Scientist: How does an antibody grip a site where a helix ends in a loop, mixing charged side chains, greasy patches and exposed backbone? Ours is on the sulfur carrier protein ThiS from Vibrionaceae.

The target sequence is MSTIALMVNDKAMDVPPGISLHALLEQLAMPLQATAVAVNEEIVSRPSWETTVLSDGDRIALFQAIAGG

The starting Fv is VH: EVQLQQSGPELVQPGASVKISCKTSGYTFNNYAMHWVKQSHGKSLEWIGGINPLLGITSYKQSFKDKATLTVDKSSSTAYMELNSLTSEDSAVYYCATLRGAYWGQGTLVTVSA VL: DILLTQSPAILSVSPGERVSFSCRASQSVSSILHWFQQRINGSPRLLIEYASNLLSGIPSRFSGSGSGTDFTLTINSVESEDIADYYCQQSGYDPLTFGSGTKLEIK

Here is the predicted structure of the unmutated complex.
């Protein structure tokens, strides 16, 4: 039962190897339509969440996407 | 082994509130959000919302935003859902679930009497 | 909200037969669709995540396929313990939604 370690908003958490960014957001019950995501300081757009596979040591920033109109 | 133990059945009157507990063991509580799901008699499952203990963030289905309140107690690894202003339409079995749906509590029957 | 339509409502098959459950989404959910089993008086049990990934401990007679809007759960040789309701569930869009279910009967 191996895990990899992530930093999510500067908090450590262990997750299964091979987890996608979308699966991480589900694991945290993030509001999918209102969440913006960066991995290692690069924004990842919603169409890429399912195909973005996370690696040990990745830094994930989650924040509210406030629509300007 | 992962276990989710829910509080027992509730029989309540209209207008009352109930608070359902979901006590967990066998996994790192902060690593996984807790989801809550409603199942009315003879009907499908309906997602209510989720709460992640790591970040303290909650999300709700819009129709439950004024009905349900999700909280956690990290020290006891327990999640809670409070349902307010109960009506007969709230009579259902309520489940907690975690590890992205891999583990579910046994369900809590809430019956709102006429 | 994403509507998941499951058909038929009831499947009635003999032991050892192959059976397939259909789930259609009102818009594409990519591969972000999951399958649950619920036996009478039981809690839902996750069988398959992300359309085709079988969970540990689930018998290999279960499989899933599909992407976009059309998804299939298959049991390649039905056993009596498979009597249950089967639900699909999507998590590609908020709110998370479940299908109406298909009841499996063994005749």
């Amino acid at each position: 039962m191996s895990t990899i370690a992530l930093m999510v908003n500067d908090k450590a958490m262990d997750v299964p190897p091979g987890i996608s960014l979308h699966a991480l957001l589900e694991q945290l019950a993030m509001p999918l339509q209102a969440t913006a995501v960066a991995v290692n300081e690069e924004i990842v757009s919603r169409p890429s969440w399912e195909t973005t596979v996370l690696s040990d040591g990745d830094r994930i920033a989650l924040f509210q996407a406030i629509a300007g109109g | 082994e992962v276990q989710l133990q829910q509080s027992g059945p509730e029989l309540v009157q209209p207008g009352a509130s109930v608070k359902i507990s979901c006590k967990t063991s066998g996994y790192t509580f902060n690593n996984y959000a807790m989801h809550w799901v409603k199942q009315s008699h003879g009907k499908s499952l309906e997602w209510i919302g989720g709460i992640n203990p790591l970040l303290g963030i909650t999300s709700y289905k819009q129709s439950f935003k004024d009905k349900a309140t999700l909280t956690v107690d990290k020290s006891s690894s327990t999640a809670y859902m409070e349902l307010n202003s109960l009506t007969s339409e709230d009579s259902a079995v309520y489940y907690c679930a975690t590890l992205r749906g891999a583990y579910w509590g046994q369900g809590t029957l809430v019956t709102v009497s006429a | 909200d994403i509507l998941l339509t499951q058909s038929p409502a009831i499947l009635s098959v003999s032991p050892g037969e192959r059976v397939s459950f259909s789930c259609r989404a009102s818009q594409s959910v990519s591969s972000i669709l999951h399958w649950f089993q619920q036996r009478i008086n039981g809690s839902p049990r996750l069988l398959i995540e992300y359309a085709s990934n079988l969970l540990s401990g689930i018998p290999s007679r279960f499989s899933g396929s599909g992407s976009g809007t059309d998804f299939t759960l298959t049991i390649n040789s039905v056993e009596s313990e498979d009597i249950a309701d089967y639900y699909c569930q999507q998590s590609g869009y908020d709110p998370l939604t479940f299908g109406s279910g298909t009841k499996l009967e063994i005749k």

Colleague: It has to replace the water on those polar groups while covering the greasy ones. All structures and binding changes here are computed predictions, not observations. Numbering runs sequentially along each chain, and each mutant is compared with the running best.

Scientist: What does VL D94S, in CDR-L3, do?

Colleague: It is expected to leave affinity about the same, so we keep the starting design. Serine retains aspartate's hydrogen bonds to target Leu32 and Gln33 but loses its packing along Pro31 to Gln33, while VL Tyr93 picks up Gln33. The negative charge seems dispensable here.

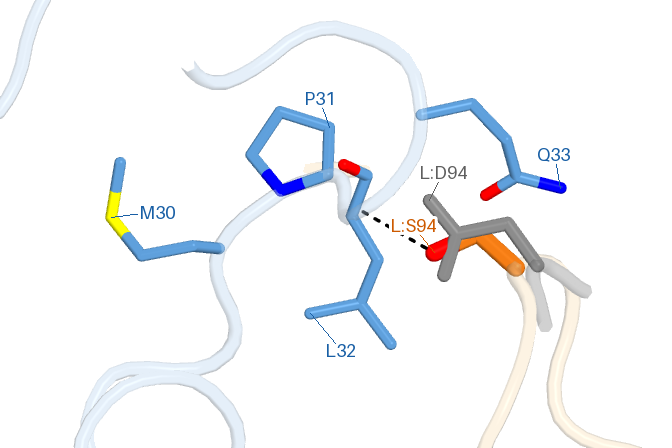
VL D94S beside target Pro31, Leu32 and Gln33, with the old side chain gray, the new one orange and the target blue. In every panel, a dashed line is a polar contact in that particular model; the text follows the consensus of the predictions, so the two can differ.

Scientist: And VH G50N, in CDR-H2?

Colleague: The modelled interface deteriorates, so the swap is dropped. Asparagine presses on target Ala29, which glycine only grazed, but VH His35 loses Ala29 and VH Leu54 loses target Met13 and Leu28. The added bulk may crowd its neighbours.

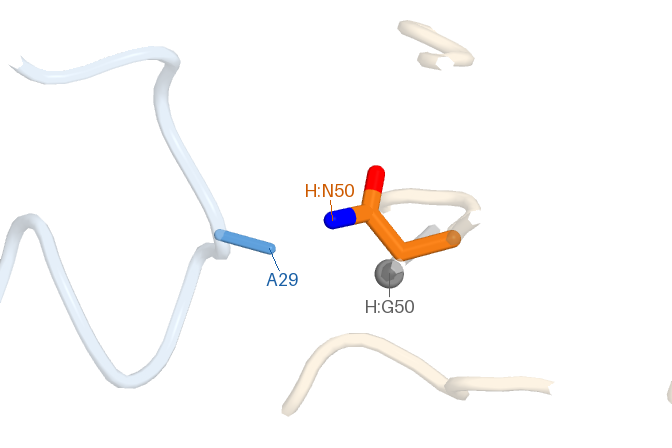
VH G50N beside target Ala29.

Scientist: What about VH N31Y, in CDR-H1?

Colleague: That is predicted to improve binding and becomes the running best. Tyrosine gives up asparagine's hydrogen bond to the target Asp14 backbone, but lies against both Met13 and Asp14 and keeps the backbone bond to Gln27. A broad ring probably covers this strand better, although VH Leu54 loses target Leu28.

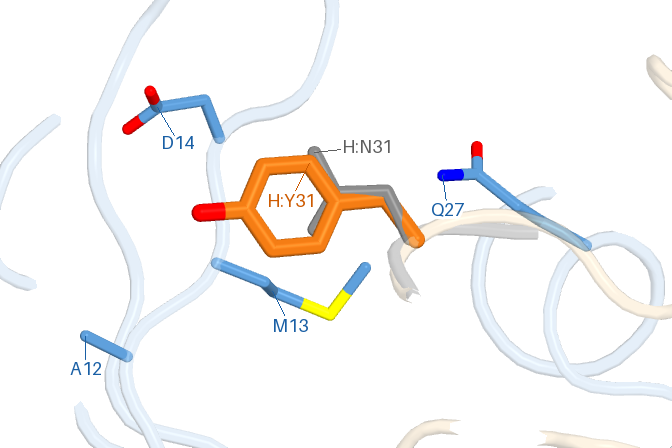
VH N31Y with target Ala12, Met13, Asp14 and Gln27.

Scientist: How does VH G101L fare in CDR-H3?

Colleague: It is expected to enhance affinity, and we carry it forward. Neither residue touches the target consistently, so contacts don't explain the gain. Replacing a flexible glycine might steady the loop.

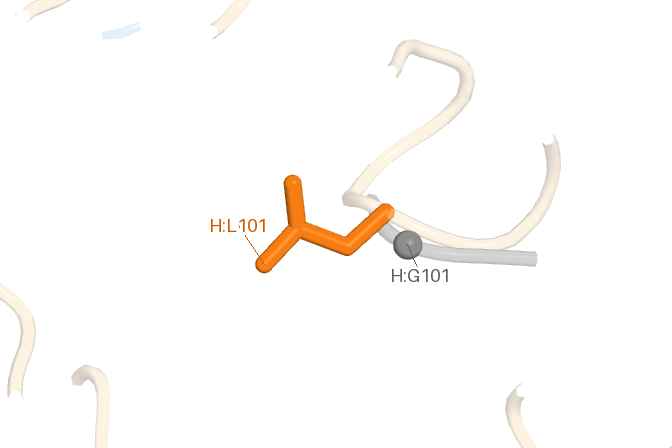
VH G101L, with no target residue close enough to draw.

Scientist: And VL Y93R?

Colleague: The modelled interface is about as good as before, so tyrosine stays. Its ring rested on target Arg46, whereas arginine only brushes Leu32, and VL Gly92 loses its backbone bond to Arg46. The contacts don't explain why this costs so little.

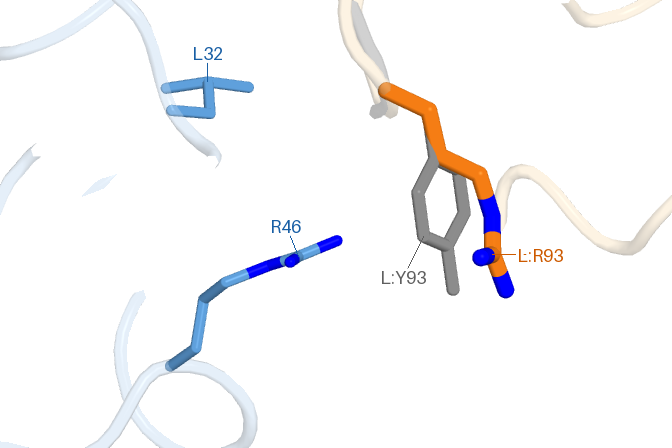
VL Y93R near target Leu32 and Arg46.

Scientist: Suppose we combine VL S91Q/D94E?

Colleague: The pair is predicted to impair binding and is set aside. Gln91 still touches target Glu26 but lacks serine's hydrogen bond to it. Glu94 bonds to Gln33 through its backbone but loses Leu32. Both may be too long for these close polar contacts, though neither can be blamed alone.

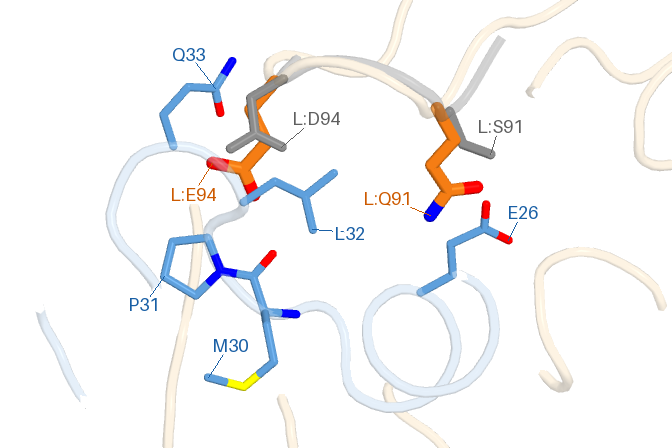
VL S91Q/D94E with target Glu26 and the loop from Met30 to Gln33.

Scientist: What happens with VL G92Y/Y93N?

Colleague: The modelled interface improves, making this the running best. The backbone at 92 keeps its bond to target Arg46 and adds one to His22. Asn93 hydrogen-bonds to Arg46, where tyrosine only packed, and touches Gln33. VL Asp94 gains a bond to Gln33 and VL Tyr50 packs against Glu26, while VH Arg100 loses Ala23. The richer polar network plausibly helps, but the swaps share the credit.

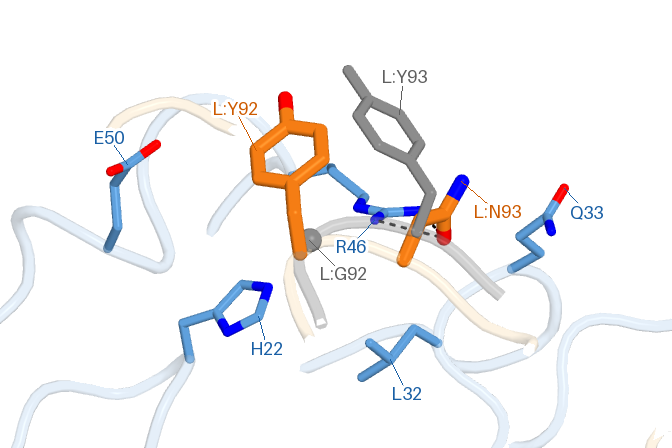
VL G92Y/Y93N among target His22, Gln33, Arg46 and Glu50.

Scientist: Does VH I57F change anything?

Colleague: Predicted binding hardly moves, and isoleucine stays. Both side chains rest on target Met30, so either hydrophobic shape seems adequate.

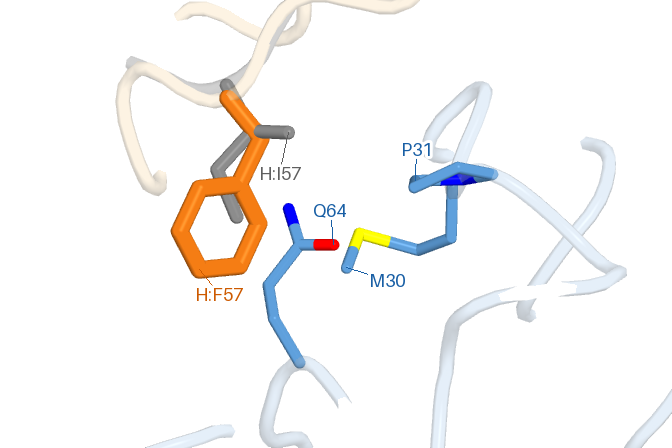
VH I57F near target Met30 and Pro31.

Scientist: And VH Y31F with VL D94R?

Colleague: Together they are expected to reduce affinity sharply, so neither is kept. Phe31 preserves tyrosine's contacts. Arg94 trades aspartate's hydrogen bonds with target Leu32 and Gln33 for one to the Met30 backbone, and lies against Ala29 and Leu32. That makes the long, positive arginine the likelier culprit, though it isn't tested alone.

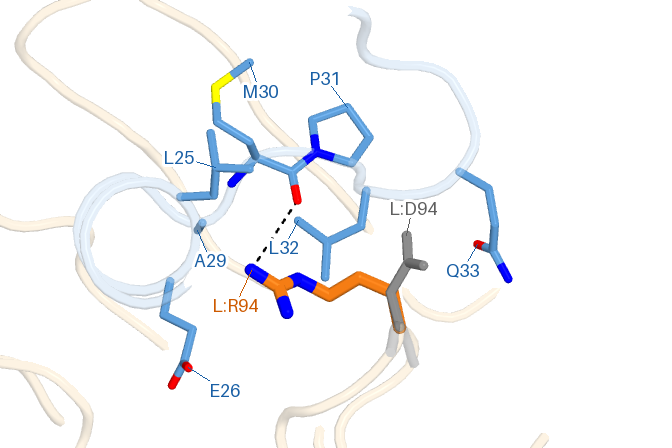
VL D94R beside the target loop from Ala29 to Gln33.

Scientist: What comes of VH Y32I?

Colleague: The modelled interface deteriorates badly, and tyrosine stays. Isoleucine still touches target Gln27, but VH Tyr31 loses Asp14 and its backbone bond to Gln27, and VL Tyr50 stops packing on Glu26. VH Arg100 regains Ala23. Branching close to the backbone may distort CDR-H1.

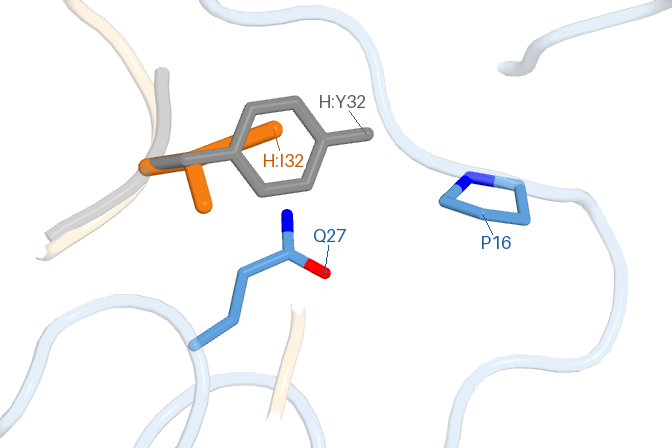
VH Y32I near target Pro16 and Gln27.

Scientist: How about VH R100H?

Colleague: Expected affinity is essentially unchanged, so we retain arginine. Histidine likewise lies against target Glu26 and Gln27 and hydrogen-bonds to Gln27. That suggests a full positive charge is unnecessary, even beside a glutamate.

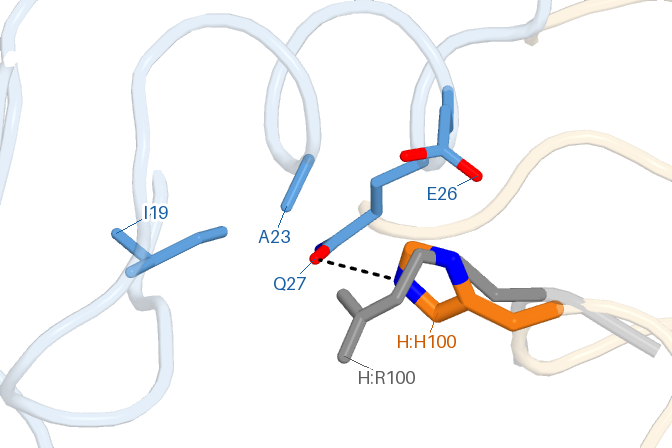
VH R100H with target Ala23, Glu26 and Gln27.

Scientist: And VH N52I?

Colleague: It is predicted to impair binding severely and is discarded. Asparagine touched target Leu28 and hydrogen-bonded to its backbone, which isoleucine's side chain cannot do. Ile52 finds no lasting contact, the pose shifts, VH His35 and Ser59 lose Ala29, and VH Arg100 loses Glu26. The amide appears to anchor the antibody at the helix end.

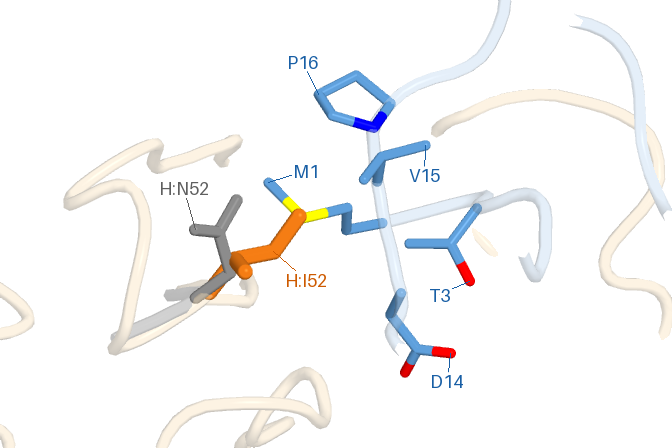
VH N52I, with the old binder laid onto the new pose, near target Asp14, Val15 and Pro16.

Scientist: What about VH L55G with VL Y92L?

Colleague: Expect a large drop in affinity, so the running best stands. Glycine loses leucine's contact with target Lys11, VH Leu54 loses Met13, and VH Ser59 loses its bond to Ala29. Leu92 keeps the backbone bonds to His22 and Arg46, although VL Tyr50 no longer packs on Glu26. A loosened CDR-H2 could be responsible, but the missing ring may also matter.

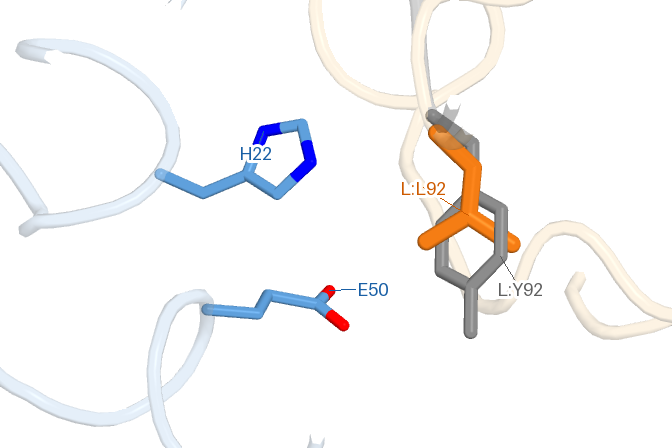
VL Y92L near target His22 and Glu50.

Scientist: And VL S91D/D94E?

Colleague: The modelled interface deteriorates steeply, and both swaps are dropped. Asp91 replaces serine's hydrogen bond to target Glu26 with a negative charge right beside it. Glu94 again loses Leu32, along with the side-chain bonds to Gln33, and VL Tyr92 loses His22. Repulsion probably adds to a poor fit at 94.

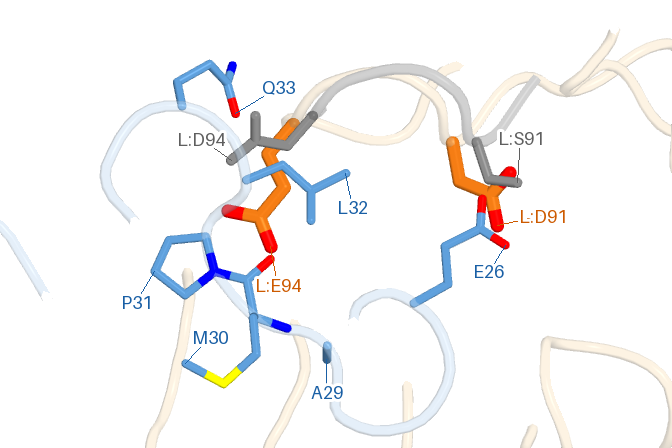
VL S91D/D94E with target Glu26 and the loop from Ala29 to Gln33.

Scientist: How does VH A33Y/N52I behave?

Colleague: It is predicted to impair binding greatly, so we leave it. The antibody adopts a different pose, with Tyr33 against target Phe63 through Ile66 and Ile52 against Phe63. The former contacts with Gln27, Leu28 and Ala29 vanish. Tyrosine may be too large, but N52I is already damaging alone.

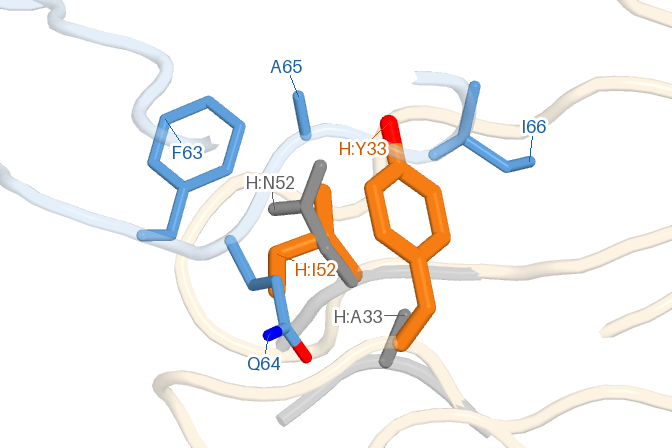
VH A33Y/N52I, with the old binder laid onto the new pose, beside target Phe63 through Ile66.

Scientist: What does VH Y32N do?

Colleague: Predicted binding holds about level, and tyrosine remains. Asparagine keeps the packing on target Gln27 and adds a hydrogen bond. So the ring seems optional, and isoleucine's trouble may be its branching or its lack of a polar group.

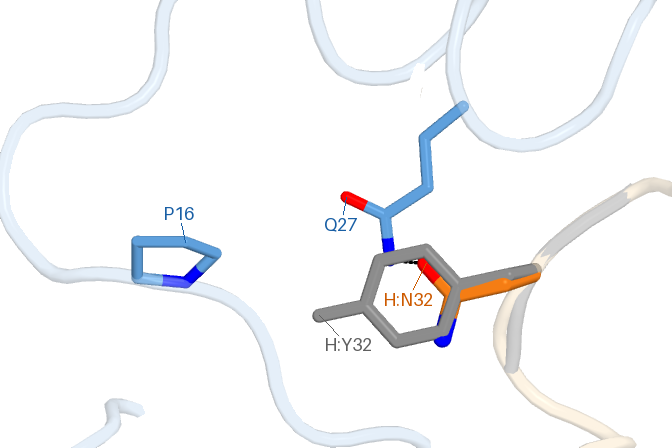
VH Y32N near target Pro16 and Gln27.

Scientist: And VH A33G?

Colleague: The modelled interface is neither better nor worse, so alanine stays. Glycine keeps the backbone-to-backbone bond with target Gln27 but loses the packing on Leu28 and Ala29. Other bonds to Gln27 and Ala29 go too, while CDR-H2 trades Met13 for Asn9, Leu28 and Pro31, perhaps compensating.

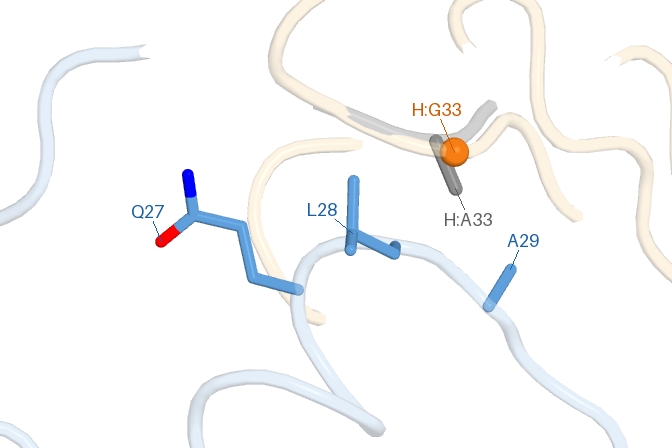
VH A33G beside target Gln27, Leu28 and Ala29.

Scientist: What about VL I32Y/N93I?

Colleague: That pair is expected to reduce affinity and isn't kept. Tyr32, in CDR-L1, adds target Glu26 to isoleucine's contacts with His22 and Glu50. Ile93 loses asparagine's bond to Arg46 and barely reaches the target, and VL Asp94 loses a bond to Gln33. The polar losses may outweigh the added packing, though the swaps aren't separated.

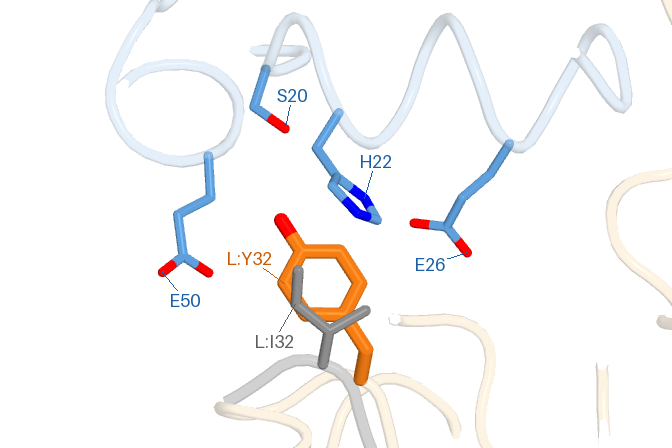
VL I32Y with target His22, Glu26 and Glu50.

Scientist: Which design comes out best overall?

Colleague: The one carrying VH N31Y/G101L and VL G92Y/Y93N. It is predicted to bind far better than the start, with a confidently modelled interface.

Its sequence is VH: EVQLQQSGPELVQPGASVKISCKTSGYTFNYYAMHWVKQSHGKSLEWIGGINPLLGITSYKQSFKDKATLTVDKSSSTAYMELNSLTSEDSAVYYCATLRLAYWGQGTLVTVSA VL: DILLTQSPAILSVSPGERVSFSCRASQSVSSILHWFQQRINGSPRLLIEYASNLLSGIPSRFSGSGSGTDFTLTINSVESEDIADYYCQQSYNDPLTFGSGTKLEIK

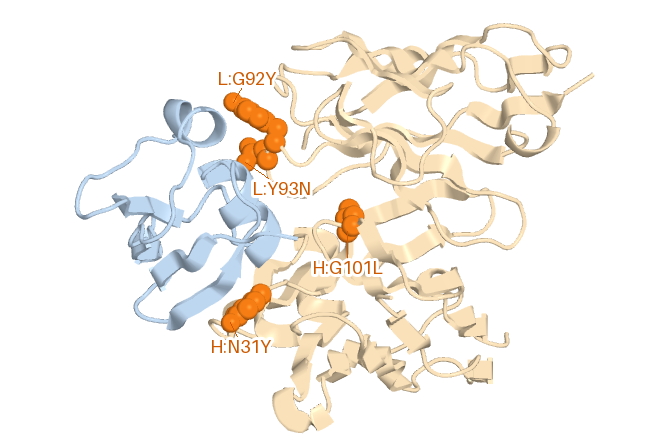
The final complex, with the target pale blue, the binder pale orange and the side chains that differ from the start as orange spheres.

Scientist: So what does this target want from a binder?

Colleague: The predictions favor short polar side chains at the helix end and the following loop: asparagine at VH 52 for the target Leu28 backbone, serine at VL 91 for Glu26, and aspartate or serine at VL 94 for Leu32 and Gln33. VL Tyr92 and Asn93 are favored as a pair by His22 and Arg46.

Around that core, they favor a ring at VH 31 over target Met13 and Asp14, hydrophobic side chains at VH 55 and 57 against Lys11 and Met30, and leucine over glycine at VH 101. Target Gln27 suits a small residue at VH 33 and hydrogen-bonding side chains at VH 32 and 100.

They disfavor asparagine's bulk at VH 50 and isoleucine at VH 32 or 52. Judging only from combined swaps, they also warn against a negative charge beside target Glu26 and long side chains at VL 91 and 94.